Substitutions in a minibinder designed against the Brucella adhesin AIDA-I

The surface covered by the starting binder consisted mainly of two short β-strands and their adjoining loops on the Brucella adhesin AIDA-I, of which the sequence below may be a single domain. Structures and binding outcomes alike were computed, and experiments might show otherwise.

Target sequence: MLKNNPYGASTSGLVVQGADNLVLSGVLSDVGRLTKNGSGTLTLTADNTYTGGTVFAGGVVSVDKEVRLGGGDLTFNGGTLQVTGTSWTSTNWAVSLQAGGGTFDIEDAANNFAVTQGVAGAGGLTKSGSGTLTLSGANSYTGERRCLRAR

Starting minibinder, 91 residues: RRLAPLAADADHVVAEVTLSRLGDVTTLDIEPSSADTLVVDIRKLGANEFLLEVRVEGATDWTPVYLTLEDDPDDGRERATQRVAVPRPAQ

Here is the predicted structure of the unmutated complex.
Amino acid sequence: MLKNNPYGASTSGLVVQGADNLVLSGVLSDVGRLTKNGSGTLTLTADNTYTGGTVFAGGVVSVDKEVRLGGGDLTFNGGTLQVTGTSWTSTNWAVSLQAGGGTFDIEDAANNFAVTQGVAGAGGLTKSGSGTLTLSGANSYTGERRCLRAR
Amino acid sequence: RRLAPLAADADHVVAEVTLSRLGDVTTLDIEPSSADTLVVDIRKLGANEFLLEVRVEGATDWTPVYLTLEDDPDDGRERATQRVAVPRPAQ
């Protein structure tokens, strides 16, 4: 059956939580937002088409391409976005750091991952992983900046 | 309709799959009996009906889980919970 989107244009979405590792391999296609809670790692392997953005509220969301995250802005409140490999090297999506802050884990040492829009919000930004995070937008976040890259 | 096995063994991971809904937000919570990584494909079949296909990472066989959300009298959410035994990859 061709699915009707039961979610409206507002806060409809899918929350994935739990303490264990999970791979979502099916296409997430409806209009809505994906929220990751809990301490586990969620790996997305499909070319997803949701457009309400992604919320990183706990644990790790691991992706190797931008299309894994569908469309829309990235919102962090304690969670981690892990970028693996070298296929995805920049985003021009807006990044918002709520009070819990956020982490970019740039896993591959060869990846210099750029955030080209400004980063905003009350929380801090942490960088981890062997790669590099470059912030080239006008940033207005007010939390602490923590960088595992020396200085 | 056939009940899934309820106990893990060397050849299976048992997972408890809970789908719940409050308003227009659906929450998926999967608790496997071991540290194995599960691969899941979730599909909405109707207003209250979902199909999850589940396998252990590295396995080739998918195990279907059909979930129908019903009102939970304890907390006002809609909920479905199933326990499923999922085969591990062959040696």

Binder strand 2 formed backbone hydrogen bonds with target G13, V15 and Q17, and binder strand 3 did so with target V23 and S25. Each step was compared with the parent, the best design up to that point. Residues belong to the binder unless assigned to the target.

Step 1. T37M was evaluated, and the variant was predicted to bind far more loosely than the parent. In its loop, T37 had only grazed target N21, L22 and V23; with methionine, the binder could not be placed reliably. The loop may need a small or polar residue, although such light contacts did not explain so large a loss.

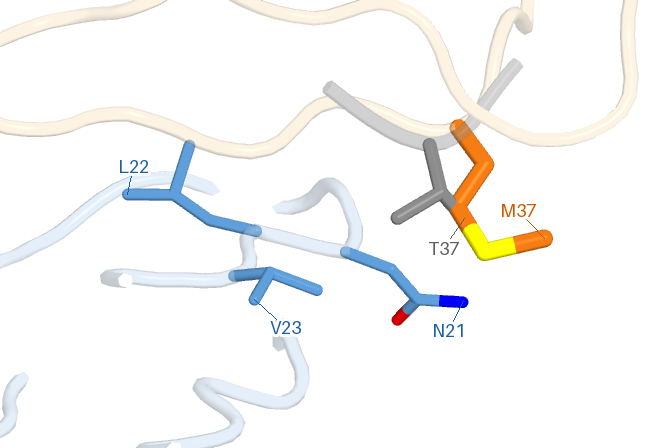
T37M laid onto the parent's pose beside target N21, L22 and V23, with the old side chain gray, the new one orange and target residues blue. Throughout, dashed lines are the polar contacts of just the one model drawn; the text counts only contacts that most of the models share.

Step 2. In a word, the prediction for I30V was worse. On strand 2, I30 had lightly touched target Q17 and L22, whereas the smaller valine packed against target L22. This closer contact did not account for the decline, and the parent was kept.

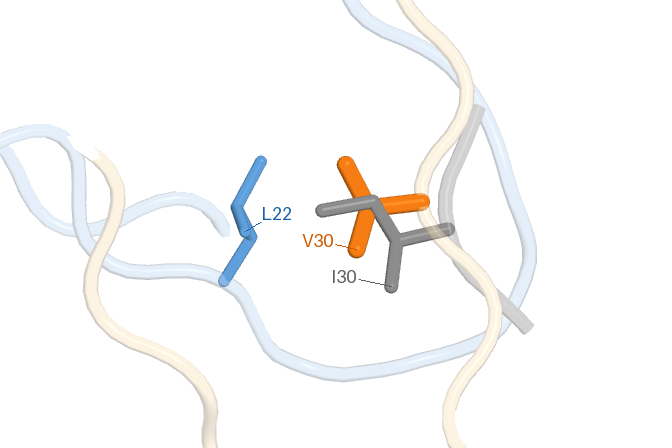
I30V beside target L22.

Step 3. For the T27Y, V40E and L45M variant, the prediction was as follows: much weaker binding. T27 on strand 2 had rested against target V15 and Q17, and V40 on strand 3 against target L22 and L24, while loop residue L45 had no lasting contact. No dependable complex emerged. A carboxylate between two leucines was a plausible cause, but was not tested alone.

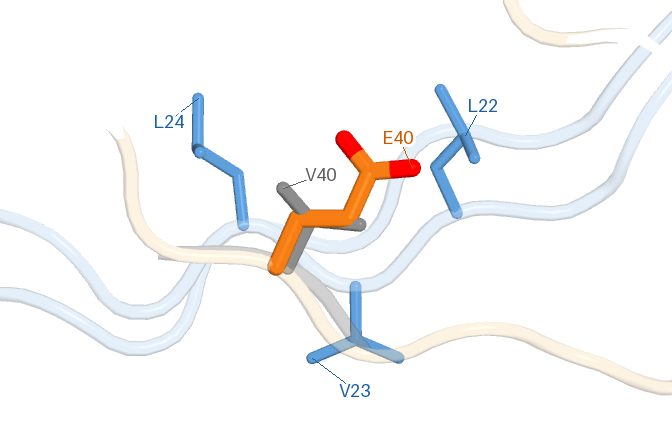
V40E beside target L22, V23 and L24.

Step 4. D29T, L38K and E57F were evaluated together, giving a far looser predicted binder. D29 on strand 2 had lain against target Q17, L38 on strand 3 had hydrogen-bonded to the backbone of target V23, and loop residue E57 had brushed that same valine. The variant's placement was uncertain. All three substitutions made the binder's charge more positive, and their effects could not be separated.

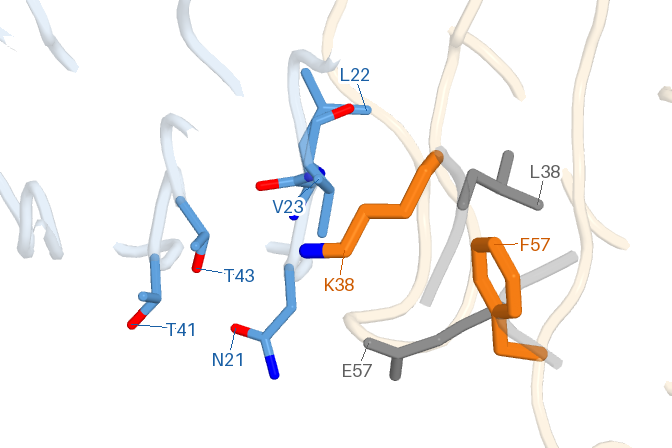
L38K and E57F laid onto the parent's pose, with target N21, L22, V23, T41 and T43.

Step 5. In brief, D24Y with V39Y and V40Y was predicted to be far worse. Loop residue D24 had contacted target S12 and the backbone of target G13, while the two strand 3 valines covered target L22, V23 and L24. No binding mode could be assigned with confidence. The tyrosines may have been too bulky to let the backbones pair.

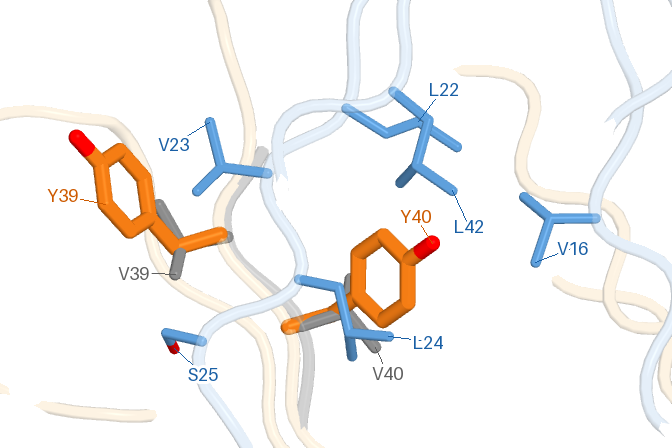
V39Y and V40Y with target V16, L22, V23, L24, S25 and L42.

Step 6. The L38E variant fared as follows: it was predicted to bind much more weakly. L38 had shared a backbone hydrogen bond with target V23, and the variant had no well-defined position on the target. Glutamate offers the same backbone groups, so its charge near hydrophobic target residues, or its lower strand propensity, was probably responsible.

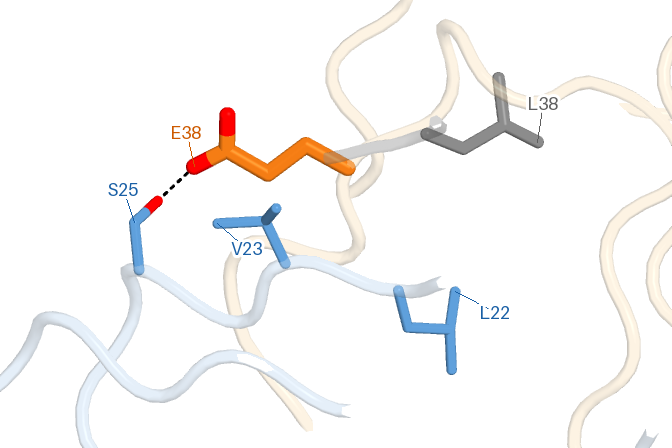
L38E beside target L22, V23 and S25.

Step 7. The substitutions evaluated were D24T, V25R and V40I, and modelled binding was far looser. D24 had engaged target S12 and G13, V25 on strand 2 had skimmed target T11, G13 and V15, and V40 had sat against target L22 and L24. No trustworthy arrangement was found. Both the long, charged arginine and the enlarged residue 40 could have disturbed strand pairing, but no substitution was isolated.

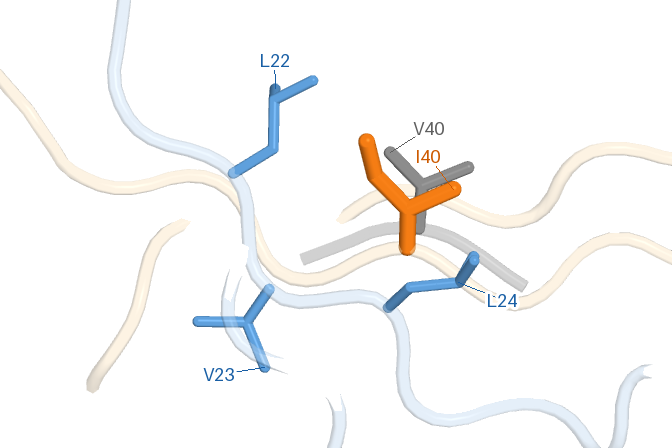
V40I beside target L22, V23 and L24.

Step 8. Put briefly, the prediction for T26D, T37P and D41V was far worse. T26 on strand 2 had paired with the backbone of target G13 and V15 and leaned on target L14. T37 had made only glancing contacts, and D41 on strand 3 had met target G26. The variant could not be positioned reliably, perhaps because aspartate suits strands poorly and proline constrains the backbone. The starting design remained the parent.

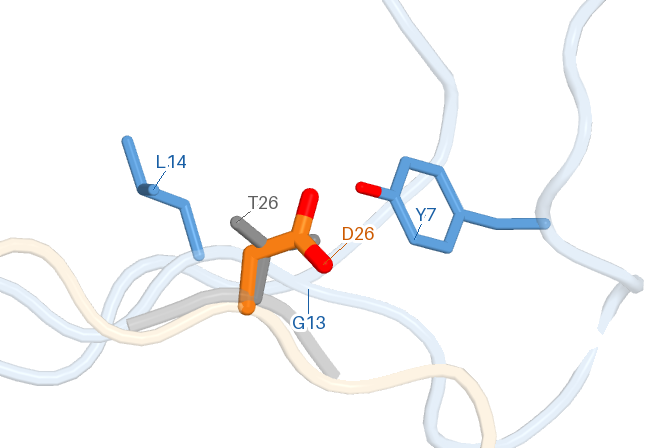
T26D laid onto the parent's pose, with target Y7, G13 and L14.

Step 9. For the I30V, K44Y and A47P variant, the result was this: much stronger predicted binding. V30 again packed against target L22. Neither K44 on strand 3 nor loop residue A47 had held a steady contact, but Y44 now lay against target Y7, and P47 grazed target K3 and N4. Because I30V alone had been unfavorable, the gain probably required one or both of the other substitutions, possibly through aromatic packing or a stiffer loop. All three were carried forward in the new parent.

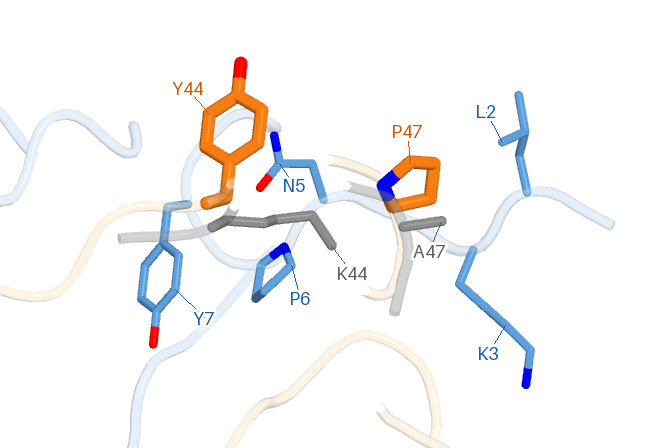
K44Y and A47P with target L2, K3, N5, P6 and Y7.

Step 10. V30K was evaluated, and the product was a far looser predicted binder than the parent. Lysine exchanged the packing against target L22 for a salt bridge with target D20. I42 gained contact with target L24, but P32 parted from target D20 and Y44 from target Y7. The ion pair apparently did not repay the lost packing.

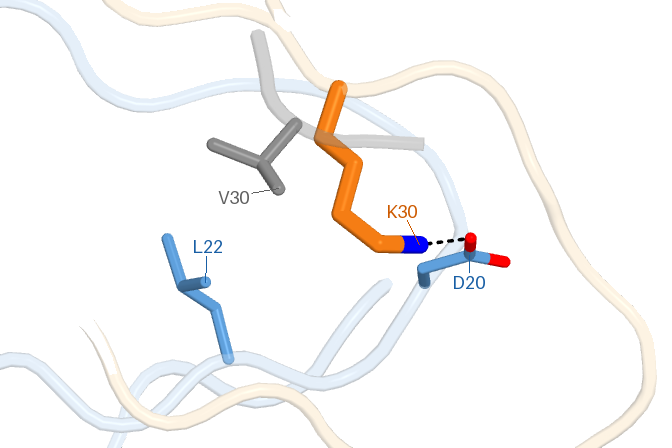
V30K beside target D20 and L22.

Step 11. In short, D24L with L28F and D29Y was computed to be far worse. L24 lay against target T11 and S12 but lacked the backbone hydrogen bond to target G13. On strand 2, F28 kept the backbone bonds to target V15 and Q17 and reached target L22, while Y29 stayed against target Q17. Y44 lost contact with target Y7. The added hydrophobic surface seemingly failed to offset these losses.

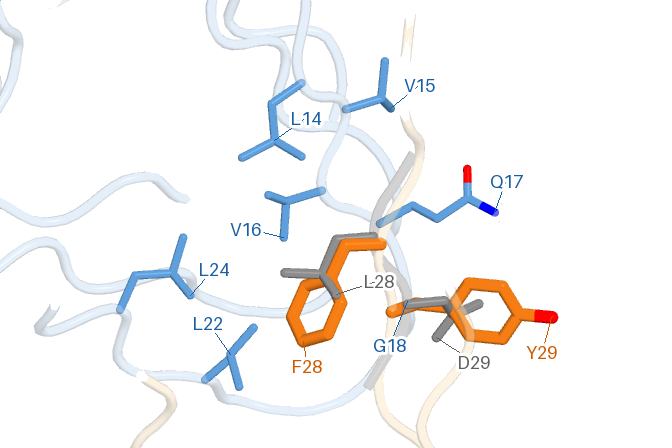
L28F and D29Y with target L14 through G18, L22 and L24.

Step 12. The D29Y, L38F and W62S variant gave this prediction: much weaker binding. In the parent, D29 had contacted target Q17, L38 had paired with target V23, and loop residue W62 had just reached target S25. The variant's complex was too uncertain to interpret. Crowding by the new rings and loss of the tryptophan's support for the fold were both possible causes.

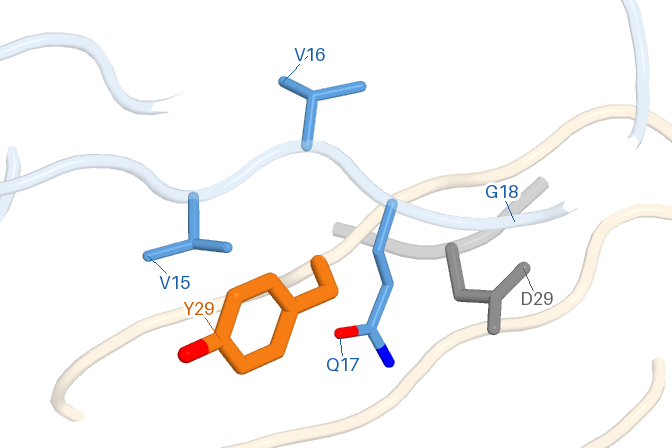
D29Y laid onto the parent's pose, with target V15, V16, Q17 and G18.

Step 13. The substitution evaluated was E78Q, and the variant was expected to bind far more loosely. E78 on strand 7 had formed a salt bridge with target K3, whereas glutamine made no persistent contact. As the two side chains are nearly the same size, the negative charge was probably what mattered.

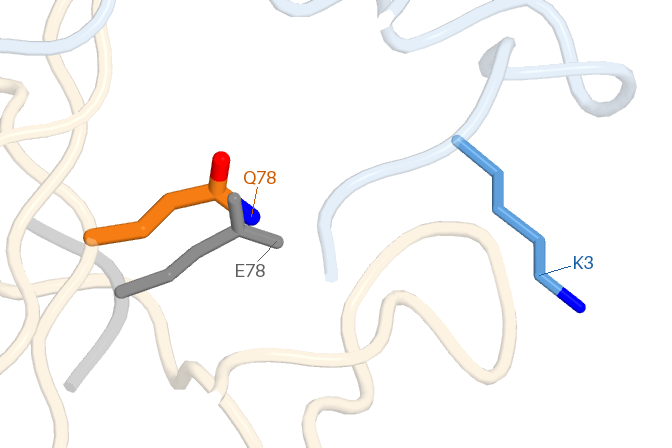
E78Q beside target K3.

Step 14. In two words, the prediction for I42V was far worse. I42 on strand 3 had packed against target Y7, while valine only brushed target L24. Although similarly branched and hydrophobic, valine is one carbon smaller and presumably lacked the necessary reach.

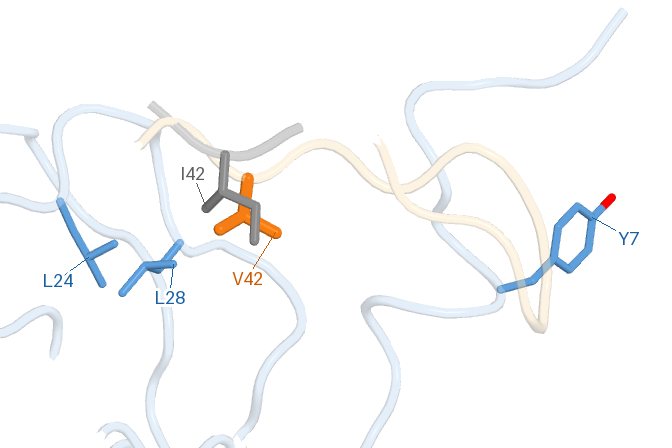
I42V with target Y7, L24 and L28.

Step 15. The L38M variant fared as follows: it was predicted to bind better. The backbone hydrogen bond with target V23 persisted, and neighboring T37 settled against target L22, although Y44 lost its contact with target Y7. Unbranched, flexible methionine may have eased the local fit while remaining hydrophobic, unlike lysine or glutamate, and slimmer than phenylalanine. The substitution was retained.

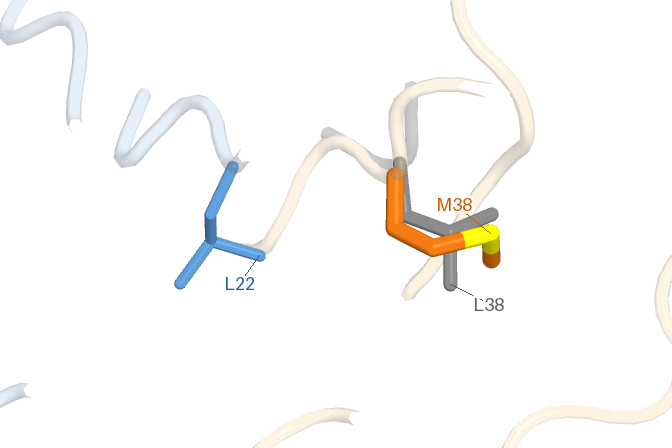
L38M beside target L22.

The best design overall carried I30V, L38M, K44Y and A47P. It was predicted to bind far better than the starting design, with a confidently modelled interface.

Final sequence: RRLAPLAADADHVVAEVTLSRLGDVTTLDVEPSSADTMVVDIRYLGPNEFLLEVRVEGATDWTPVYLTLEDDPDDGRERATQRVAVPRPAQ

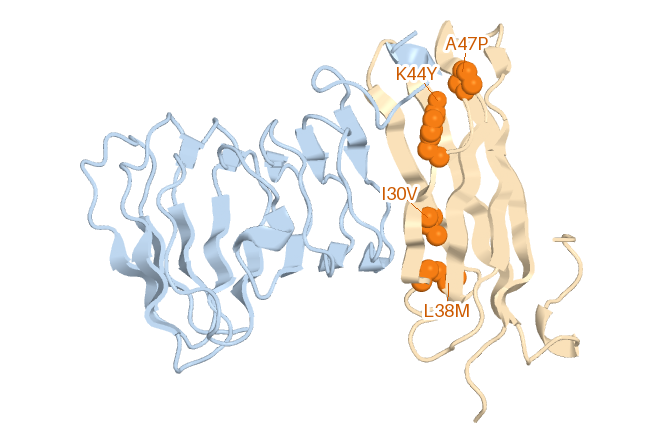
The whole final complex, with the target pale blue, the binder pale orange and side chains that differ from the start shown as orange spheres.

Taken together, the predictions favored a binder that paired two strands with the target backbone. Binder positions 24, 26 and 28 bonded to target G13, V15 and Q17, and positions 38 and 40 to target V23 and S25. Compact side chains accompanied this pairing: T27 against target V15 and Q17, and valines 30, 39 and 40 over the hydrophobic target stretch L22 to L24. Single substitutions supported threonine over methionine at 37, a flexible hydrophobic residue at 38, isoleucine over valine at 42, and an acid at 78. Tyrosine at 44 and proline at 47 were favored as a set with V30, although their individual shares were unresolved. In the final model, Y44 lay against target N5 and I42 against target L24, so their earlier packing on target Y7 did not appear essential.

The predictions disfavored lysine at 30, even with a new salt bridge, and glutamate at 38. They also disfavored every combination that replaced D24, D29 or V40, which suggested, less directly, that extra bulk or altered charge along the paired backbones was best avoided.